Substitutions in a minibinder against chemotaxis protein CheW

The target was chemotaxis protein CheW from Spirochaetota.

Target sequence: MSDQVSGSGDVMIDEEDDIVANKYLLSKIGNELYGIDIRFVTDIIEMQKITEVPDMEEYVRGVINLRGQVIPVIDLRLRFGMAFREYDDRTCIIIVNVGESSIGFIVDTVSEVIDIPDGSIDPPPEYKSEGGSSRRFVSGLGKVGDSVKLLLDVEAIVSHTTST

Starting binder sequence: PSREEELRAYIRRTIKWLRKNLKGKNEEEKFAVLAAYALRLALAYLKGELTADEIERVFRELGKEGFNVEVIIKHFKPFVELIARGRQ

Here is the predicted structure of the unmutated complex.
């Protein structure tokens, strides 16, 4: 590379190889594929023993110990108001960062990582129902070919639901 | 009942729960139980069920009972921050 960068200003745009920009991890939850911005994702692991915590919402399954770190785990089927599904060898925990903390999302399976450019993302539908519908956890609609992917709002998923 | 009576009852229930769930566990399992309790305590704090001073008292009383409170304290604040950040 030529070292003709006489001004340091042109270096600030060299972030063109942000290989995780516009990338989403597709995960199956119930009958649909949901996208999680891969920039939040730090790990994808198989199911582990979960230490239950009483008096929590059903979708808060408990905590896991991942390499000495204790991480709360949420079942996304239950978070979305779906019926509980017995876990199997395809079930995964997606570890995501929320701020400086980590949380695990249990999903039916993980599919693939895809590109969804910003120009291909529409706002989510305005209408939202209460009662655990996944629509309140969708931050956008990603258009991919002839299909539409529901893009998840990870911070909304972790928020404590108020019924006020 | 007075607030003092309510807090003492909460602490007694906590001690009973911890003794039951720690009994017969290996060290890794005990660590997970203590950290799991920190999550429950973090939620109680954020819901306003316990004040900061009352949380401090819970730590002191559990320490007097011989529980490894350091594990609970280590996880409490990070869990509070996680739950609070998830709020809008």
């Amino acid at each position: 590379m030529s070292d003709q960068v006489s001004g340091s200003g042109d270096v600030m745009i060299d972030e063109e190889d942000d290989i995780v920009a516009n990338k989403y991890l597709l995960s199956k939850i119930g009958n649909e594929l949901y996208g999680i911005d891969i920039r939040f994702v730090t790990d994808i692991i198989e199911m582990q023993k979960i230490t239950e915590v009483p008096d929590m919402e059903e979708y808060v399954r408990g905590v896991i110990n991942l390499r000495g770190q204790v991480i709360p785990v949420i079942d996304l089927r239950l978070r979305f108001g779906m019926a509980f599904r017995e876990y199997d060898d395809r079930t995964c925990i997606i570890i995501v960062n929320v701020g400086e903390s980590s949380i695990g999302f249990i999903v039916d399976t993980v599919s693939e990582v895809i590109d969804i450019p910003d120009g291909s993302i529409d706002p989510p539908p305005e209408y939202k129902s209460e009662g655990g519908s996944s629509r309140r956890f969708v931050s956008g609609l990603g258009k991919v070919g002839d299909s539409v992917k529901l893009l998840l709002d990870v911070e909304a998923i972790v928020s404590h639901t108020t019924s006020t | 009942p007075s607030r003092e009576e309510e807090l003492r009852a909460y602490i007694r229930r906590t001690i009973k729960w911890l003794r039951k769930n720690l009994k017969g566990k290996n060290e890794e399992e005990k660590f997970a139980v203590l950290a799991a309790y920190a999550l429950r305590l973090a939620l109680a704090y954020l819901k306003g069920e316990l004040t900061a001073d009352e949380i401090e008292r819970v730590f002191r009383e559990l320490g007097k009972e011989g529980f490894n409170v350091e594990v609970i304290i280590k996880h409490f604040k990070p869990f509070v921050e996680l739950i609070a950040r998830g709020r809008q």

Nothing was measured in the laboratory, and every structure and effect described here was a computational prediction.

The design carrying p.Leu43Phe was predicted to bind far more tightly than the starting binder. In binder helix 2, Leu43 had rested against target Met56, and the phenylalanine reached both Met56 and Val60. Binder Lys47 gained a salt bridge to target Glu57, while binder Leu39 lost contact with target Met56 and binder Gly86 lost its backbone hydrogen bond to target Ser159. The larger ring probably covered this hydrophobic patch more fully. This design became the incumbent, the best so far and the basis for further substitutions.

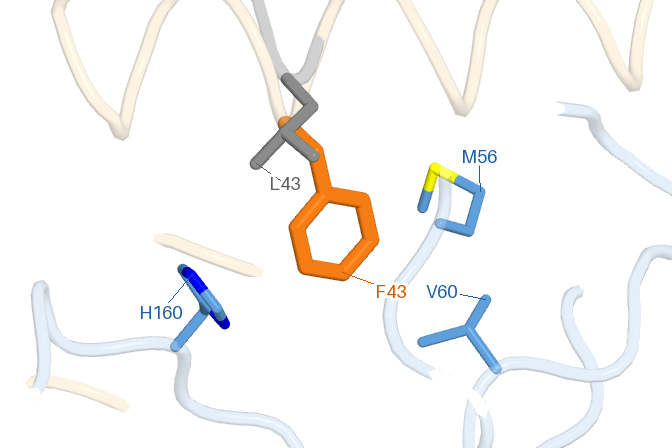
The p.Leu43Phe substitution, with the old side chain in gray, the new one in orange and target Met56, Val60 and His160 in blue. The close-ups each come from a single predicted structure, whose polar contacts are dashed; the text goes by what most predictions agree on, which may be fewer bonds.

Evaluation of p.Leu39Met gave a binder predicted to be far looser than the incumbent. Leu39, in helix 2, had contacted target Pro72, to which methionine added target Val60 and Val63. Binder Arg40 also exchanged target Val53 for Pro54. The wider contacts did not explain the loss, although a flexible methionine may be more costly to hold in place. Leucine was retained.

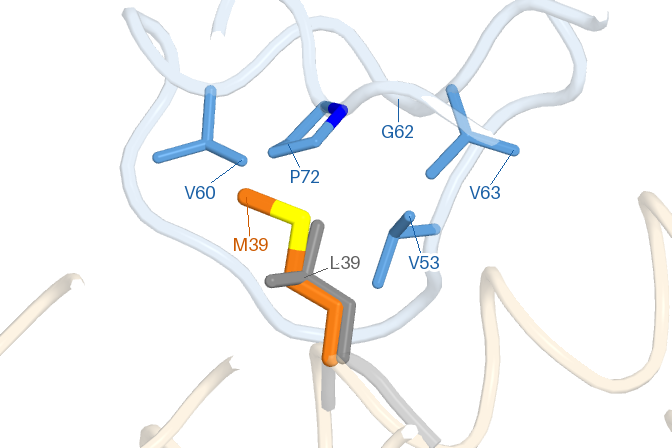
The p.Leu39Met substitution with target Val53, Val60, Gly62, Val63 and Pro72.

In the computational screen, p.Ile83Tyr was predicted to weaken binding relative to the incumbent. Ile83, in helix 4, had lain against target His160, whereas tyrosine only grazed target Val60, Val158 and His160. Binder Leu82 gained contact with target Val158, but the tyrosine itself appeared poorly seated, perhaps because its hydroxyl was difficult to accommodate among nonpolar side chains. The substitution was discarded.

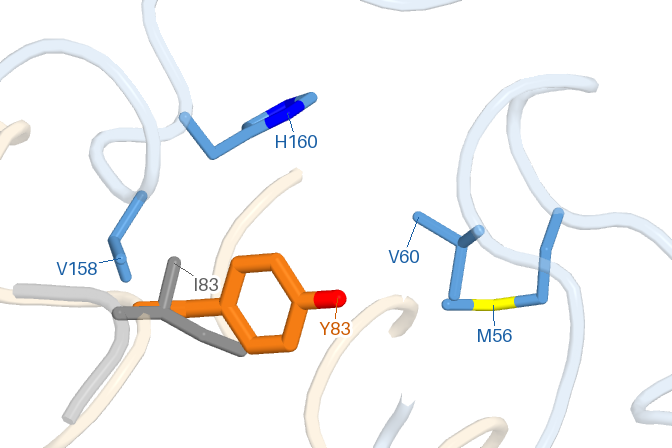
The p.Ile83Tyr substitution with target Met56, Val60, Val158 and His160.

Given p.Glu28Leu and p.Arg87His together, the binder was expected to bind less well than the incumbent. At position 28 in helix 2, both glutamate and leucine made only marginal contact with target Asn65. Binder loop residue Arg87 had brushed target Ser159 and His160, and its replacement formed a hydrogen bond to target Thr161. Binder Leu39 also regained target Met56. These gains did not account for the decline, which could not be assigned to either substitution, and neither was kept.

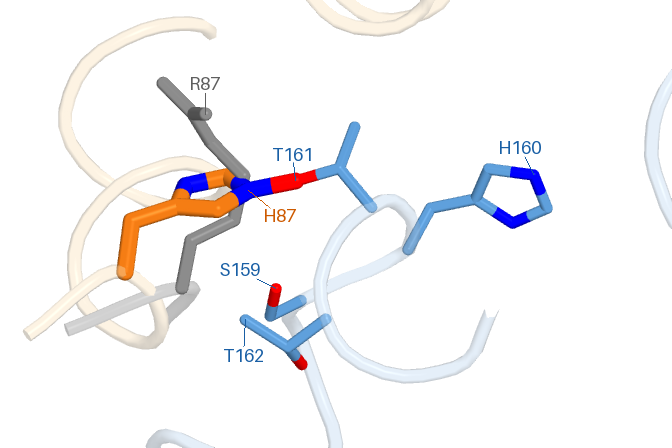
The p.Arg87His substitution with target Ser159, His160, Thr161 and Thr162.

For p.Leu82Phe, the predicted outcome was far looser binding than that of the incumbent. Leu82, in helix 4, had nestled among target Pro72, Val98, Ser101 and Ile103. With phenylalanine there, the binder could not be placed reliably on the target, so no new contacts could be described. This largely nonpolar site may have had room for leucine but not for a rigid aromatic ring, and the incumbent stood.

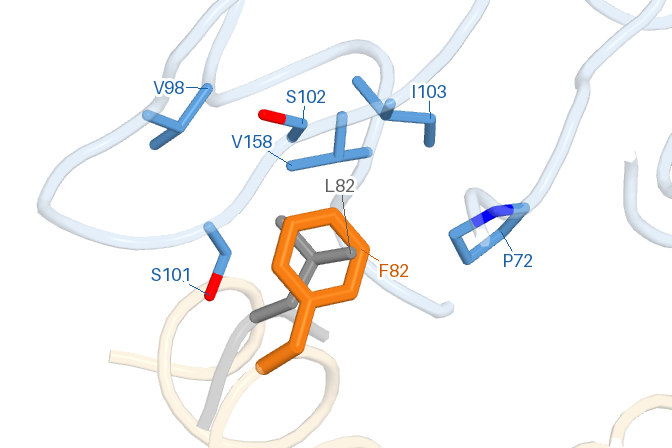
The p.Leu82Phe substitution with target Pro72, Val98, Ser101, Ile103 and Val158.

When p.Glu29Tyr and p.Ile83Val were evaluated together, the modelled binding was far weaker than the incumbent's. Glu29, in helix 2, had formed a salt bridge with target Lys49, and binder Ile83 had contacted target His160. No dependable arrangement of the new complex emerged. Loss of the charge pair, shortening of the side chain at position 83, or both could have been responsible, and the pair was rejected.

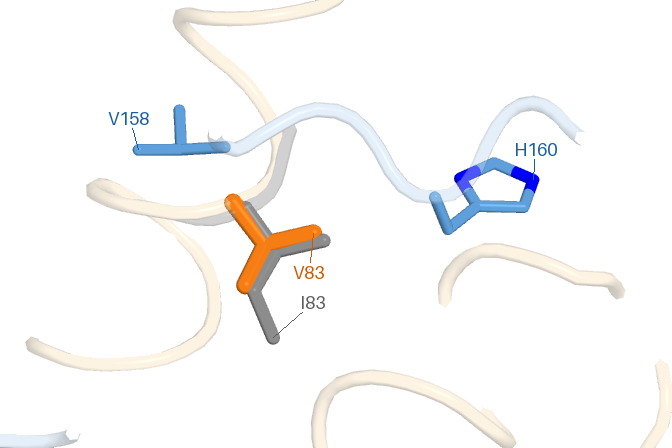
The p.Ile83Val substitution with target Val158 and His160.

Screened alone, p.Glu29Met was predicted to weaken binding greatly. The salt bridge to target Lys49 disappeared, leaving the neutral methionine in glancing contact with target Thr51, against which binder Ala36 now also rested. The result suggested that the negative charge mattered in this incumbent, consistent with the preceding design, which had also removed it. Glu29 was retained.

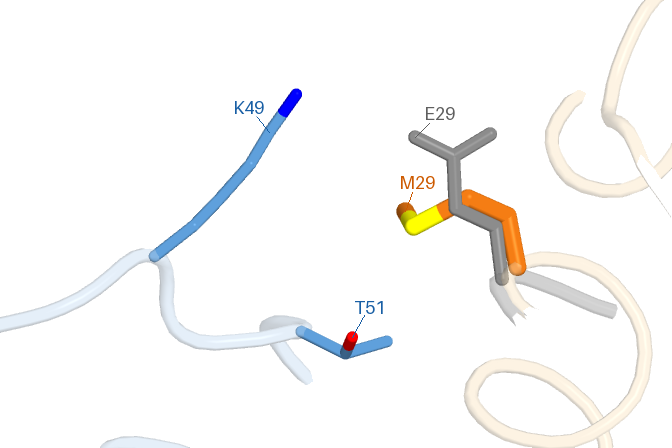
The p.Glu29Met substitution with target Lys49 and Thr51.

With p.Glu28Arg, the binder was expected to hold the target less well than the incumbent did. Glutamate had only skimmed target Asn65, and arginine made similarly slight contact with target Asn65 and Arg67. Placing a positive charge near a target arginine may have been unfavorable, although such sparse contacts gave little support to any explanation. The substitution was not kept.

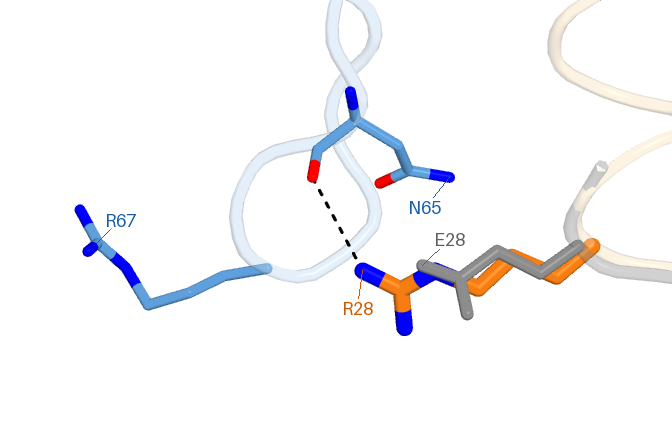
The p.Glu28Arg substitution with target Asn65 and Arg67.

The design combining p.Leu39Ile and p.Arg85Tyr was predicted to bind far more loosely than the incumbent. Isoleucine kept the contact with target Pro72 and added target Val53. In the binder loop after helix 4, Arg85 had contacted target Val98 and formed a salt bridge with target Glu155; tyrosine lay against both and target Gly99, but could not pair charges. Binder Glu28 gained a hydrogen bond to target Asn65, and binder Leu82 lost target Pro72. Altered packing around that proline might have contributed, but the design did not separate the substitutions, and both were dropped.

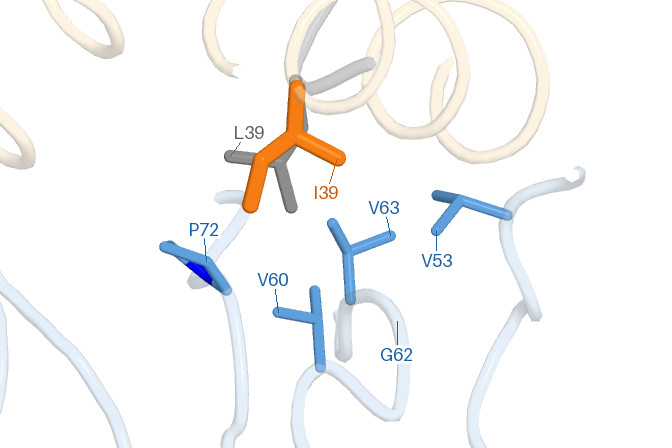
The p.Leu39Ile substitution with target Val53, Val60, Gly62, Val63 and Pro72.

Evaluation of p.Arg85Leu gave a binder predicted to be about as tight as the incumbent. Leucine preserved the contact with target Val98 and gave up the salt bridge to target Glu155. Nonpolar contact therefore seemed sufficient here, and loss of the same bridge was unlikely by itself to explain the preceding result. The incumbent kept Arg85.

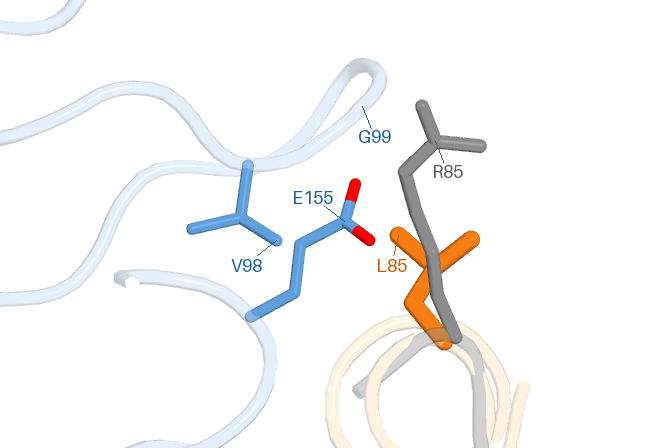
The p.Arg85Leu substitution with target Val98, Gly99 and Glu155.

In the screen, p.Ile83Phe was predicted to strengthen binding greatly. Where isoleucine had contacted only target His160, phenylalanine settled against target Pro72, Ile103 and Val158, and its backbone formed a hydrogen bond with that of His160. Binder Leu39 gained target Gly62, binder Leu82 gained target Val158, and binder Arg85 added a backbone hydrogen bond to target Ser159. The ring apparently reached a hydrophobic pocket that isoleucine could not fill. Tyrosine differs only by a hydroxyl, so its earlier result suggested that the pocket did not accept the extra length or polarity. This design became the incumbent.

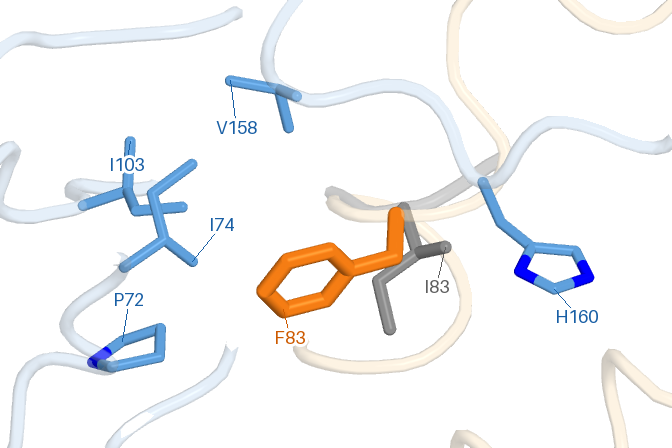
The p.Ile83Phe substitution with target Pro72, Ile74, Ile103, Val158 and His160.

Given p.Phe79Tyr, the binder was expected to bind much as the incumbent did. Either ring at this helix 4 position lay against target Pro72, and tyrosine added a hydrogen bond to the backbone of target Val70. That bond may only have repaid the cost of removing water from the hydroxyl. Phe79 was retained.

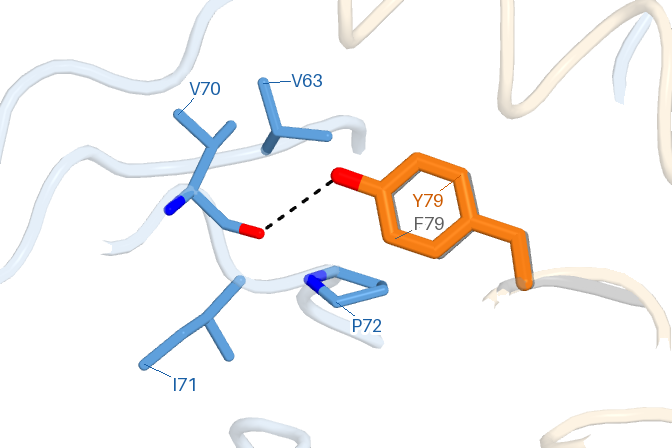
The p.Phe79Tyr substitution with target Val63, Val70, Ile71 and Pro72.

For p.Arg40Val with p.Gly86Asp, predicted binding was on par with the incumbent. Arg40, in helix 2, had contacted target Asp55 and Met56, forming a salt bridge with the former, whereas valine met target Val53, Pro54 and Met56. In the binder loop, Gly86 had grazed target Ser159, and aspartate found no consistent partner. Binder Ala36 gained target Val63, while binder Ala32 and Leu46 lost target Thr51 and His160, respectively. Nonpolar packing may have offset the losses, though opposing effects of the substitutions could not be excluded. Neither was carried forward.

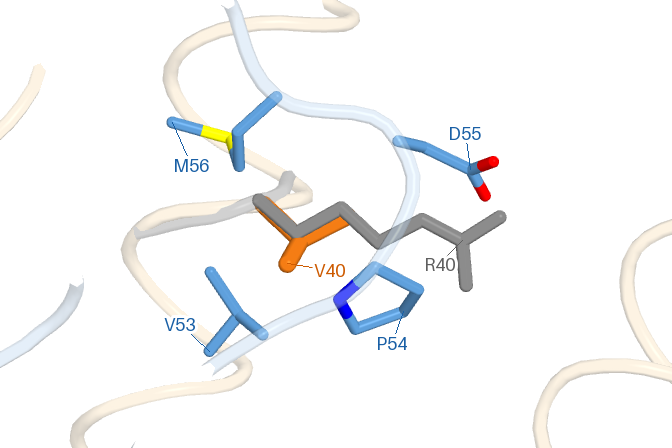
The p.Arg40Val substitution with target Val53, Pro54, Asp55 and Met56.

When p.Leu46Ser was evaluated, the modelled binding was looser than the incumbent's. Both side chains at this helix 2 position contacted target His160, so no change of partner explained the result. Serine offers less nonpolar surface and favors helices less than leucine does, and either property could have contributed. The substitution was discarded.

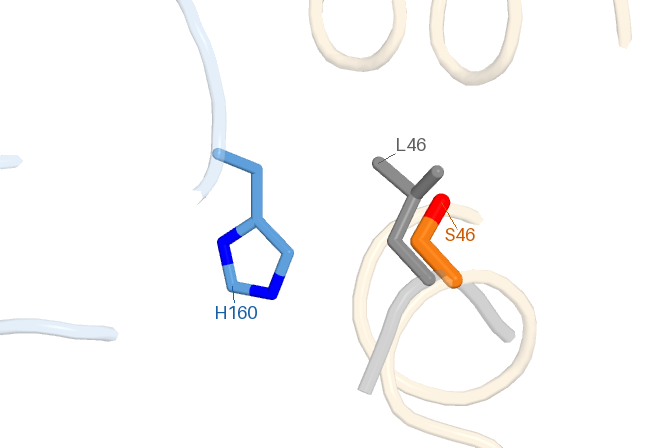
The p.Leu46Ser substitution with target His160.

The screen predicted that p.Ala36Ser would weaken binding. Ala36, in helix 2, had rested on target Thr51, whereas serine lay against target Val53 and Val63. Valine side chains cannot form hydrogen bonds, so the added hydroxyl was probably a poor match for its surroundings. Alanine was retained.

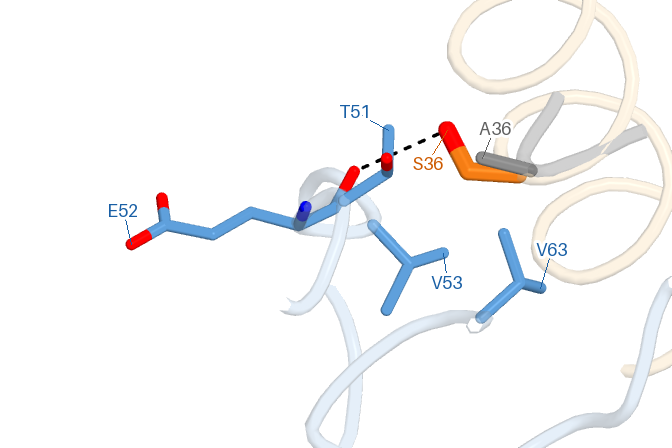
The p.Ala36Ser substitution with target Thr51, Glu52, Val53 and Val63.

With p.Leu46Phe, the binder was expected to bind less well than the incumbent. The ring contacted target His160, as leucine had, and found no further partner. The contacts again left the decline unexplained, but together with the serine result it suggested a preference for an aliphatic side chain of intermediate size. Leu46 stayed.

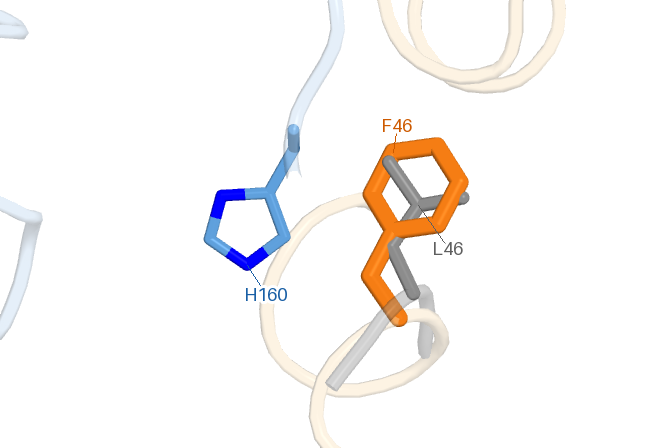
The p.Leu46Phe substitution with target His160.

The design combining p.Phe31Glu and p.Ala84Gly was predicted to bind more tightly than the incumbent. At position 31 in helix 2, glutamate maintained the contact that phenylalanine had made with target Val70, presumably through its methylene groups. In helix 4, Ala84 had lacked a stable target contact, and glycine only brushed target His160. These small changes did not explain the gain, and neither substitution could be credited alone. Both entered the incumbent.

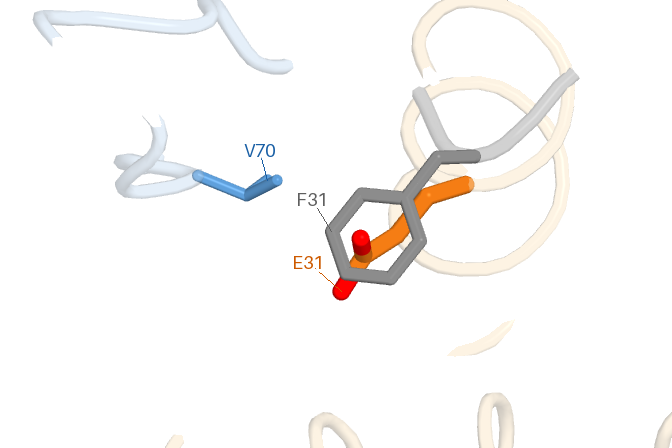
The p.Phe31Glu substitution with target Val70.

Evaluation of p.Arg40Gln gave a binder predicted to be about as tight as the incumbent. Arginine had contacted target Val53, Asp55 and Met56, with a hydrogen bond to the Asp55 backbone. Glutamine kept target Val53 and Met56 and bonded instead to the backbone of target Pro54. As in the design with valine here, the positive charge appeared dispensable while the nonpolar contacts persisted. Arg40 was retained.

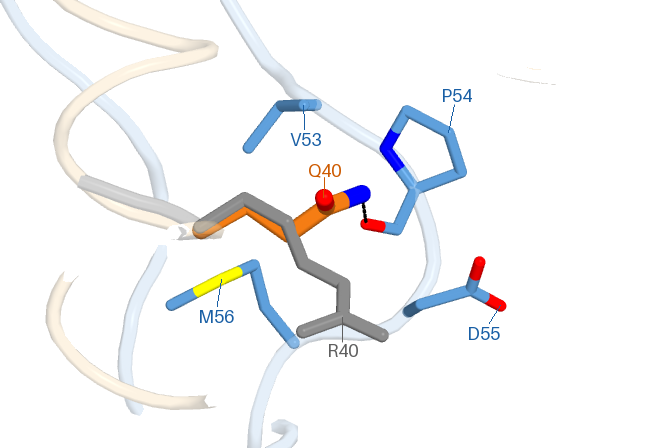
The p.Arg40Gln substitution with target Val53, Pro54, Asp55 and Met56.

The best design of the series carried p.Phe31Glu, p.Leu43Phe, p.Ile83Phe and p.Ala84Gly. It was predicted to bind far better than the starting binder, and its interface was modelled with confidence.

Final binder sequence: PSREEELRAYIRRTIKWLRKNLKGKNEEEKEAVLAAYALRLAFAYLKGELTADEIERVFRELGKEGFNVEVIIKHFKPFVELFGRGRQ

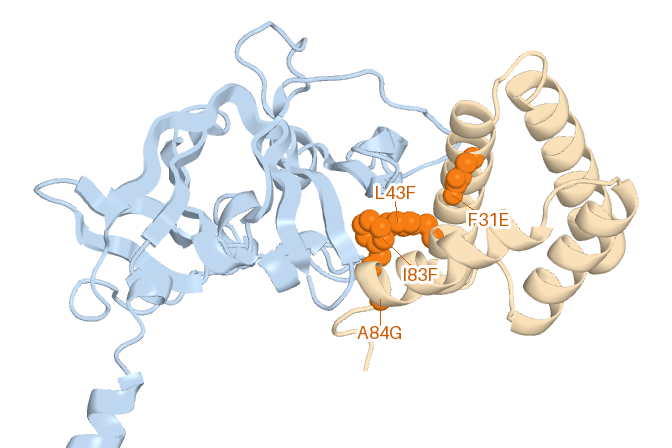
The whole final complex, with the target in pale blue, the binder in pale orange and the side chains that differ from the start as orange spheres.

Overall, the predictions favored a binder that covered the hydrophobic surface of CheW with closely fitted side chains from helices 2 and 4. The largest gains came from phenylalanine at binder position 43, against target Met56 and Val60, and at position 83, which in the final complex met target Pro72, Ile74, Ile103 and Val158. Leucine was preferred at binder position 39 beside target Pro72, at 46 beside target His160, and at 82 beside target Val98 and Ile103, while alanine was preferred to serine at 36. Glutamate was favored at binder position 29, although its salt bridge to target Lys49 was not among the final contacts, where the charge pairs joined binder Lys47 to target Glu57 and binder Arg85 to target Glu155. Binder positions 40, 79 and 85 tolerated some replacements that preserved nonpolar contact, and position 31 did not appear to need a ring.

In the binder, the predictions disfavored methionine at 29 or 39, phenylalanine at 46 or 82, serine at 36 or 46, tyrosine at 83 and arginine at 28. Extra contacts or hydrogen bonds were not enough on their own, and the predicted benefit of a larger side chain appeared to depend on a hydrophobic site with room to receive it.